Variants of a minibinder against a glyoxalase-like protein

The target was a glyoxalase-like domain-containing protein from Mycobacteriales, possibly one domain of a longer chain.

Target sequence: MPDTTVSFDHLIHWVDDLDDAVAGYRAAGFPVDMALAMPGFRNAAWGVDDARYVELATVDDWDAVTTSPYARGVAALRPGIDALDGSGLLTFAVDVPDTRAVGDRLQAAGHEIEVVEVHFAEQNAGFVEVFVRDVPPHFPFFITYDPPRAELARRRAEHRAAEGITSAGRPDLVALLVRTDDPEADAQRMADFVGCARSANTVRLAGAEIRFVAGAPSGLHGFVVRGRERTGEQFSVAGATLVDG

Starting binder, 71 residues: SDREKLDQLYLLGLILSLFGSTEKEYNYIIEKLQELIENSDDEDVREEAKEAKEEYKEYYAEYKEDRKEER

Predicted structure:
Amino acid sequence: MPDTTVSFDHLIHWVDDLDDAVAGYRAAGFPVDMALAMPGFRNAAWGVDDARYVELATVDDWDAVTTSPYARGVAALRPGIDALDGSGLLTFAVDVPDTRAVGDRLQAAGHEIEVVEVHFAEQNAGFVEVFVRDVPPHFPFFITYDPPRAELARRRAEHRAAEGITSAGRPDLVALLVRTDDPEADAQRMADFVGCARSANTVRLAGAEIRFVAGAPSGLHGFVVRGRERTGEQFSVAGATLVDG
Amino acid sequence: SDREKLDQLYLLGLILSLFGSTEKEYNYIIEKLQELIENSDDEDVREEAKEAKEEYKEYYAEYKEDRKEER
């Protein structure tokens, strides 16, 4: 039974060279926008719609990033970044109604939790993230927006529409692909971790599926897209495998 | 503090830019950075806000150029 209150939020594609990765995504037909850089940290994003996105990210100065406004978040991601040893799909974020409650549940189960809270008073908006430090790097972190993500997405769509900016006609993200020795067992482990149901080798979130497939090395290796007028093709961008579904 | 305000403007600017900054959002960030440049008693904050403002201007100019090519 799927839990429709548990949603895919964004995928993080860690890259060695952001400019090259952006060019690779753009050449493949994905509209990627560069984002504002912070000290030591650069990113870009393909906005799948007004709520979901794929983030391309890199650190080009590890000393500078320790003073960055998002230093705690980068530090939480560091073990996975080191394990990738290059460009690849790092992790993903799951939108939940109350990430602090998820953090409390996971902490009670023995996990190590890192909480990052951001509030923008003048925008009356913000979010809380919970990272779990003692799970495989491709297991997700959790985010709750305030106001809820649907309201923030609605505001964004209104602001963008007023300036003629649209997400219409963009490719869609359908599923994440995870390699594993035991797809059914790992799908169950992910479902328990996230707090949702699974069906066979698949965990269903609102806005994307997580599909576990037999293979090595273990980890988040690719994702499935639609809207490129192709089916069944497989290709690579910056160390990630993309599949037209 | 003014340091905290600058940090929040960096982070806000990044988050807004992930979905493509609107001109209103850009102008808001520039205005708030300018307020720090003009009013902060912290010299390091004033200098860093000045650098952030120039970086955001360059970023937004590139973003607009990319949007023209997509339209």
């Amino acid at each position: 039974m799927p839990d429709t209150t548990v949603s895919f939020d964004h995928l993080i594609h860690w890259v060695d060279d952001l400019d090259d990765a952006v060019a690779g995504y753009r050449a493949a037909g994905f509209p990627v926008d560069m984002a504002l850089a912070m000290p030591g940290f650069r990113n870009a994003a393909w906005g799948v719609d007004d709520a979901r996105y794929v983030e391309l990210a890199t650190v080009d100065d590890w000393d500078a990033v320790t003073t960055s406004p998002y230093a705690r978040g980068v530090a939480a991601l560091r073990p996975g970044i080191d394990a990738l040893d290059g460009s690849g799909l790092l992790t993903f974020a799951v939108d939940v109604p109350d990430t602090r409650a998820v953090g409390d549940r996971l902490q009670a189960a023995g996990h190590e939790i890192e909480v990052v809270e951001v509030h923008f008073a003048e925008q009356n908006a913000g979010f809380v993230e919970v990272f779990v430090r003692d799970v495989p790097p491709h297991f997700p972190f959790f985010i709750t927006y305030d106001p809820p993500r649907a309201e923030l997405a609605r505001r964004r769509a209104e602001h963008r529409a007023a300036e003629g900016i649209t997400s219409a006609g963009r490719p869609d993200l359908v599923a994440l692909l995870v390699r594993t020795d035991d797809p059914e067992a790992d799908a169950q482990r992910m479902a328990d971790f996230v707090g949702c149901a699974r069906s066979a080798n698949t965990v269903r979130l609102a806005g994307a599926e997580i599909r576990f497939v037999a293979g090595a090395p273990s980890g988040l290796h690719g994702f499935v897209v639609r809207g490129r007028e192709r089916t069944g093709e497989q290709f690579s961008v910056a160390g990630a495998t993309l599949v037209d579904g | 503090s003014d340091r905290e305000k600058l940090d929040q403007l960096y982070l806000l600017g990044l988050i807004l830019s992930l979905f493509g900054s609107t001109e209103k959002e850009y102008n808001y960030i520039i205005e708030k950075l300018q307020e720090l440049i003009e009013n902060s008693d912290d010299e390091d904050v004033r200098e860093e806000a000045k650098e952030a403002k120039e970086e955001y201007k360059e970023y937004y100019a590139e973003y607009k150029e990319d949007r023209k090519e997509e339209r």

The site on the target combined aromatic strand residues (Tyr53, Phe120, Phe127, Tyr145), a largely nonpolar loop stretch from Met34 to Pro39, and charged residues including Arg26, Asp33, Glu122 and Glu163. The binder met it mainly with the first of its three helices. None of these binders was made or assayed, and all structures and binding effects were computed.

The starting binder served as the first parent sequence, and its mutant carried asparagine in place of both Gln8 and Leu14. It was predicted to bind more tightly. Leu14, in the first helix, had rested against target Met38, Phe41 and Asn43. Asn14 stayed against Met38 and hydrogen-bonded to Asn43 and the target's Leu36 backbone, partners well suited to a small amide. The shorter Asn8 lost a hydrogen bond to the backbone of target His119. The two effects could not be separated, and both changes entered the parent sequence.

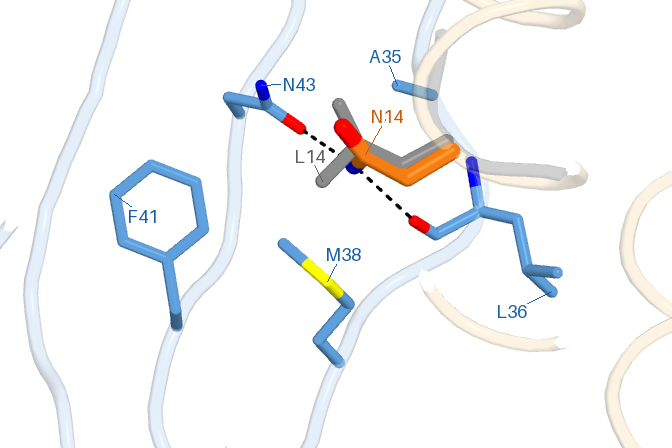
Asparagine in place of Leu14, with the old side chain gray, the new one orange, and target residues including Leu36, Met38 and Asn43 blue. In every panel, a dashed line is a polar contact in that particular model; some don't hold up in repeat predictions, and the text doesn't count them.

Histidine in place of Gly20 and lysine in place of Thr22, in the loop after the first helix, left predicted binding about the same. His20 only grazed the target, as glycine had. Lys22 kept the contact with target His159 but not Glu163, which instead formed a hydrogen bond with binder Tyr63. Neither change was kept.

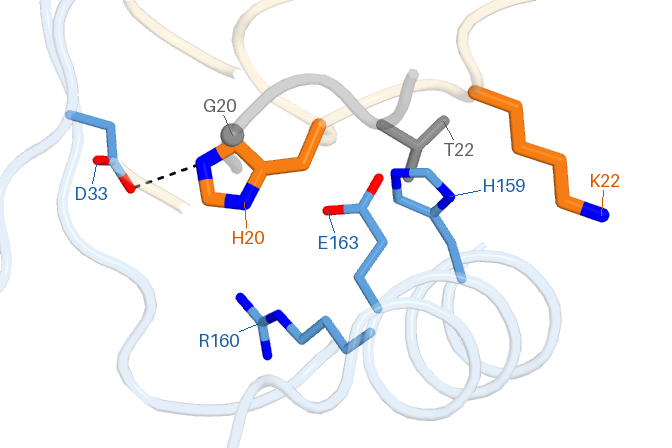
Histidine in place of Gly20 and lysine in place of Thr22, near target Asp33, His159, Arg160 and Glu163.

With leucine in place of Asp7, the binder was predicted to bind about as tightly as before. Both side chains lay against target Pro69 from early in the first helix, suggesting that this contact had little need of a charge. Asp7 stayed.

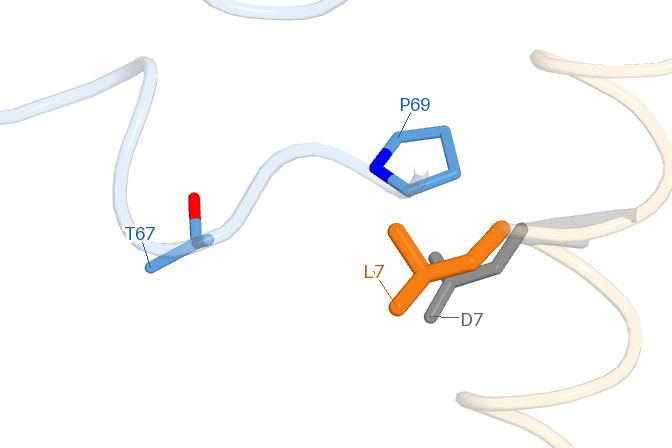
Leucine in place of Asp7, beside target Thr67 and Pro69.

The next mutant had tyrosine in place of Phe19 and phenylalanine in place of Tyr59, and its predicted binding was essentially unchanged. At the end of the first helix, Tyr19 sat among target Asp50, Ala51, Tyr53 and Arg156, much as Phe19 had. In the third helix, Phe59 retained target Met34 and Ala35 and added Leu36. Both positions remained aromatic, which may explain the tolerance. The parent sequence stood.

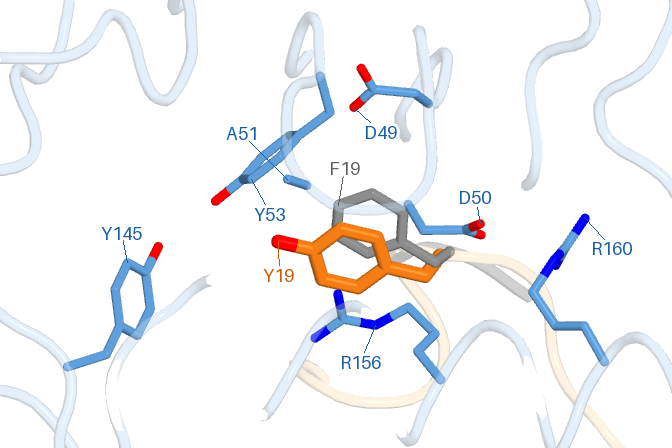
Tyrosine in place of Phe19, among target Asp50, Ala51, Tyr53, Arg156 and Arg160.

Arginine in place of Asp66, in the third helix, gave a mutant predicted to bind more tightly. The aspartate had formed a salt bridge with target Arg26. Arginine lay against that residue despite their like charges, made a salt bridge with target Asp33 and hydrogen-bonded to the backbone of target Val32. The bonds within reach of this long, positive side chain apparently outweighed the repulsion, and Arg66 was carried forward.

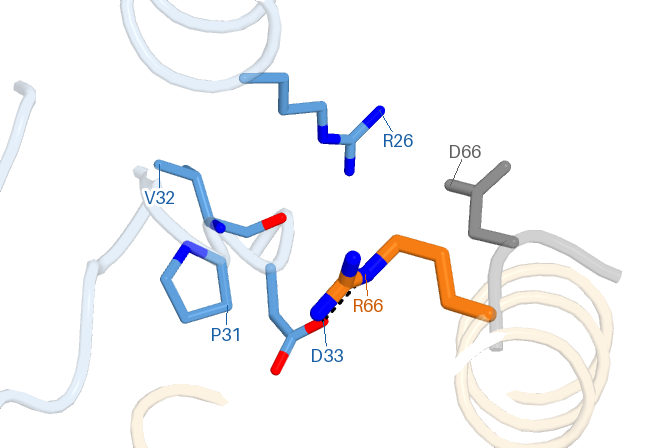
Arginine in place of Asp66, with target Arg26, Val32 and Asp33.

Phenylalanine in place of Leu12 was then paired with leucine in place of Arg66, and the mutant was predicted to bind more weakly. Phe12 touched target Phe120 and Gln123, as leucine had. Leu66 still met target Arg26 but could not bond to Val32 or Asp33. That loss was a plausible cause, although the change at position 12 could have contributed, and binder Tyr28 also lost its hydrogen bond to target Glu122. Both changes were dropped.

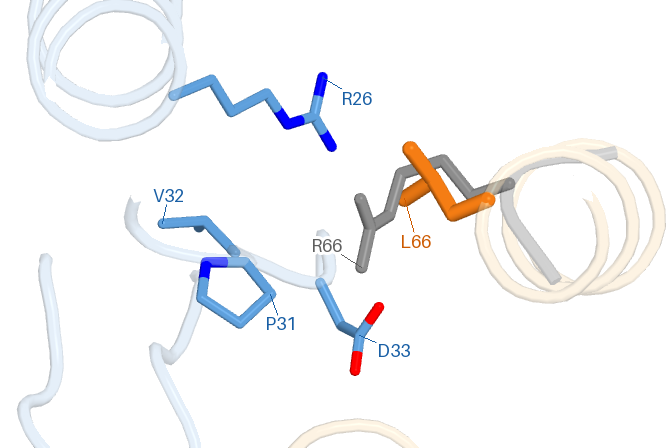
Leucine in place of Arg66, with target Arg26, Val32 and Asp33.

A mutant with phenylalanine in place of Ile15 was predicted to bind more tightly. From the first helix, isoleucine had contacted target Phe120 and Phe127, and the ring kept both while extending to Tyr145. The larger, flat side chain probably filled this aromatic patch more completely. Phe15 joined the parent sequence.

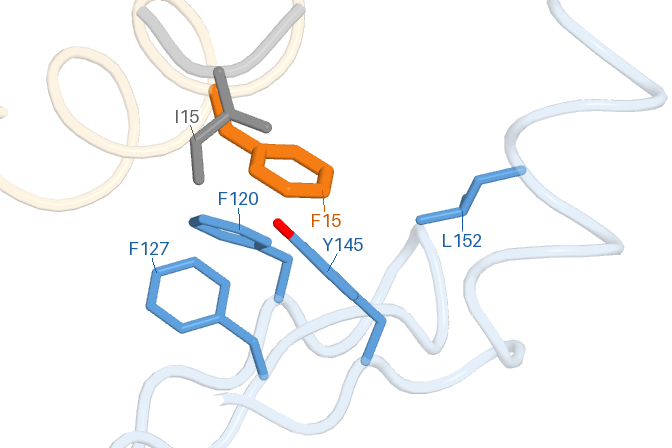
Phenylalanine in place of Ile15, among target Phe120, Phe127, Tyr145 and Leu152.

Isoleucine in place of Glu62 made no appreciable difference to predicted binding. This third-helix glutamate had only brushed target Arg26 and Met34, and isoleucine found no lasting partner, so there seemed little to lose or gain. Glu62 was retained.

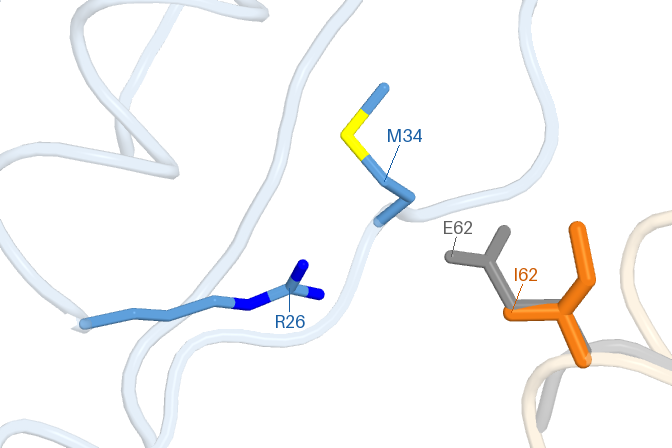
Isoleucine in place of Glu62, near target Arg26 and Met34.

For phenylalanine in place of Tyr10, in the first helix, predicted binding was level with the parent sequence. Either ring leaned on target Met38 and Pro39, which suggested that the hydroxyl added little. The change was set aside.

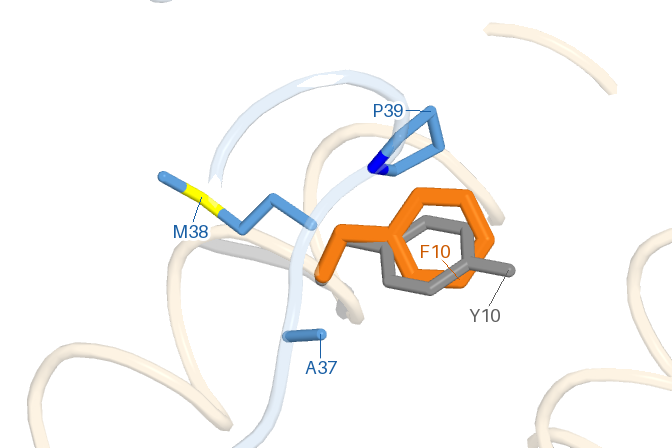
Phenylalanine in place of Tyr10, beside target Ala37, Met38 and Pro39.

In the second helix, phenylalanine in place of Tyr28 had little effect on predicted binding. Removing the hydroxyl removed hydrogen bonds to target Glu122 and Gln123, but the ring lay against both residues. Those bonds may have been worth little in competition with water. The parent sequence kept Tyr28.

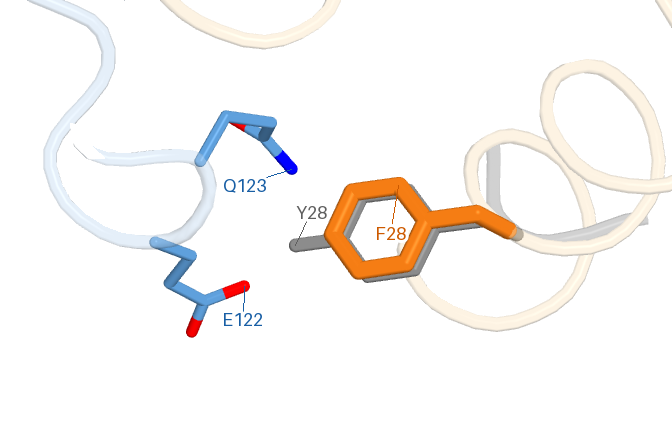
Phenylalanine in place of Tyr28, beside target Glu122 and Gln123.

Glutamine in place of Asn8 came together with tryptophan in place of Tyr10. This mutant was predicted to bind more tightly. Gln8, the starting residue, regained its hydrogen bond to the backbone of target His119 and touched Phe120. Trp10 kept target Met38 and Pro39, spread onto Leu36 and Pro69, and hydrogen-bonded to the Ala37 backbone. The longer amide and the broad indole with its NH donor could each have helped, and both were carried forward.

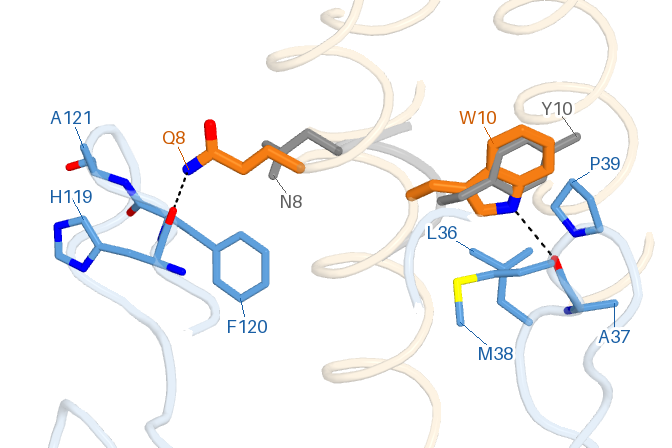
Tryptophan in place of Tyr10 and glutamine in place of Asn8, with target Leu36 to Pro39 and His119 to Ala121.

With leucine in place of Thr22 and phenylalanine in place of Arg66, the binder was predicted to bind far more weakly. Leu22 lost threonine's contact with target His159. Phe66 remained against target Arg26 but, like leucine there earlier, gave up the bonds to Val32 and Asp33. Farther away, binder Trp10 lost target Ala37 and Pro69, and binder Phe15 lost target Tyr145. The result fitted a preference for arginine at position 66, though the loop change could have shared the blame. Neither was kept.

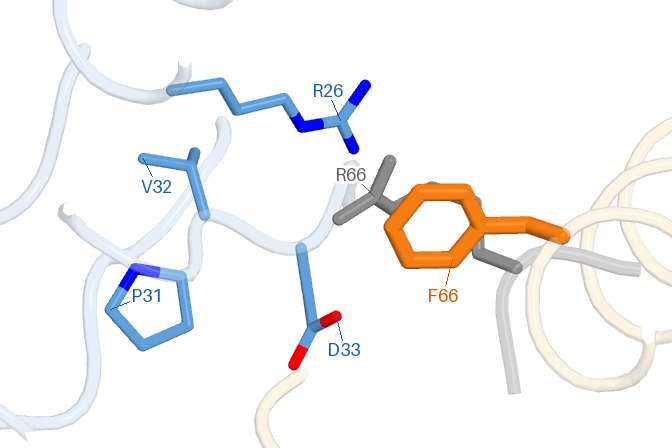
Phenylalanine in place of Arg66, with target Arg26, Val32 and Asp33.

Arginine in place of Leu12 left predicted binding much as it was. It lay along target Phe120 and Gln123, its aliphatic stem presumably standing in for leucine. Leu12 remained in the parent sequence.

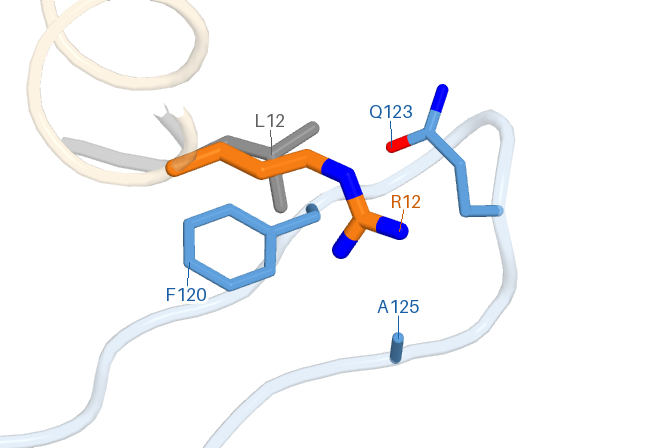
Arginine in place of Leu12, near target Phe120, Gln123 and Ala125.

The mutant with glutamate in place of Ser21 was predicted to bind far more weakly. Either residue at this loop position only skimmed target His159, so direct contacts did not explain the drop. Nearby, binder Leu18 lost target Tyr53 and binder Phe19 lost target Asp50, perhaps reflecting a shift at the end of the first helix. The change was discarded.

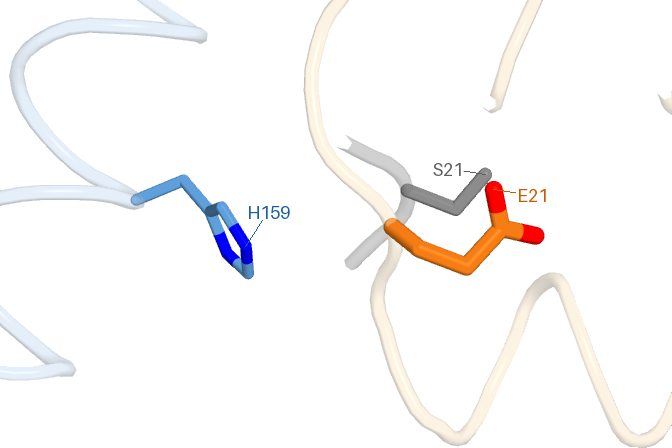
Glutamate in place of Ser21, near target His159.

Proline in place of Ser17 produced a binder predicted to bind much more weakly. Proline still touched target Ala35 but lost serine's hydrogen bond to the backbone of target Leu36, and binder Trp10 lost its bond to target Ala37. Lacking both a hydroxyl and a backbone NH, proline probably disturbed the first helix as well as removing a donor. Ser17 stayed.

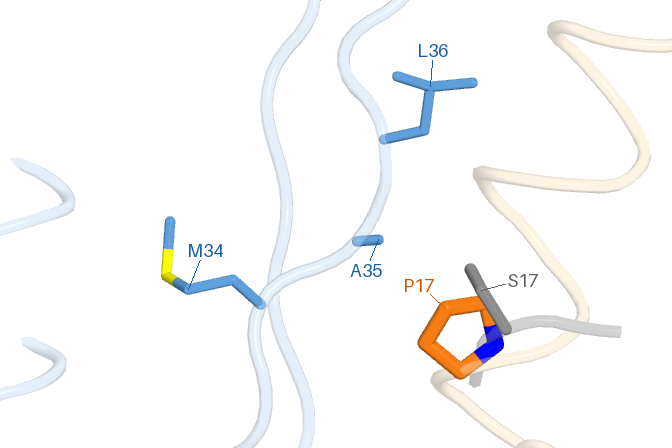
Proline in place of Ser17, beside target Met34, Ala35 and Leu36.

The best design of the series carried tryptophan in place of Tyr10, asparagine in place of Leu14, phenylalanine in place of Ile15 and arginine in place of Asp66, with Gln8 as at the start. It was predicted to bind far more tightly than the starting binder, and its interface was modelled with confidence.

Final sequence: SDREKLDQLWLLGNFLSLFGSTEKEYNYIIEKLQELIENSDDEDVREEAKEAKEEYKEYYAEYKERRKEER

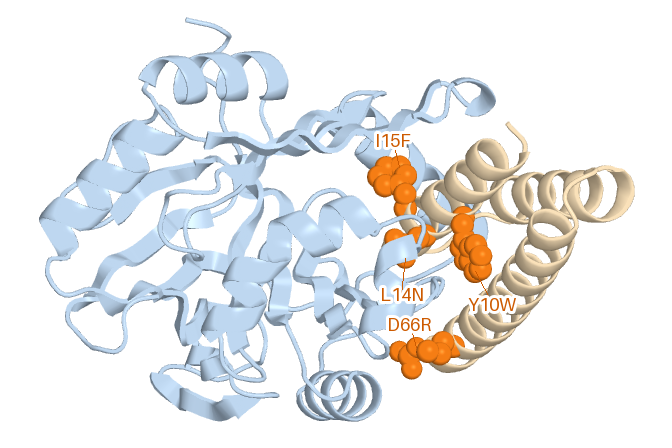
The final complex, with the target pale blue, the binder pale orange and side chains that differ from the start as orange spheres.

Overall, the predictions favored a first helix that combined large nonpolar side chains with well-placed hydrogen bonds. Binder Phe15 suited the patch at target Phe127 and Tyr145, with binder Leu11, Leu18 and an aromatic ring at position 19 extending the nonpolar face. Binder Trp10, Asn14 and Ser17 bonded to the backbone of target Leu36 and Ala37, and binder Gln8 to that of target His119, although the gains involving positions 8, 10 and 14 came only from paired changes. On the third helix, the predictions favored arginine at position 66, reaching target Val32 and Asp33.

Binder positions 7, 12, 28 and 62 tolerated the single changes tried without predicted benefit. The predictions weighed against proline at position 17, glutamate at position 21, and the paired changes that replaced Arg66 with a nonpolar side chain.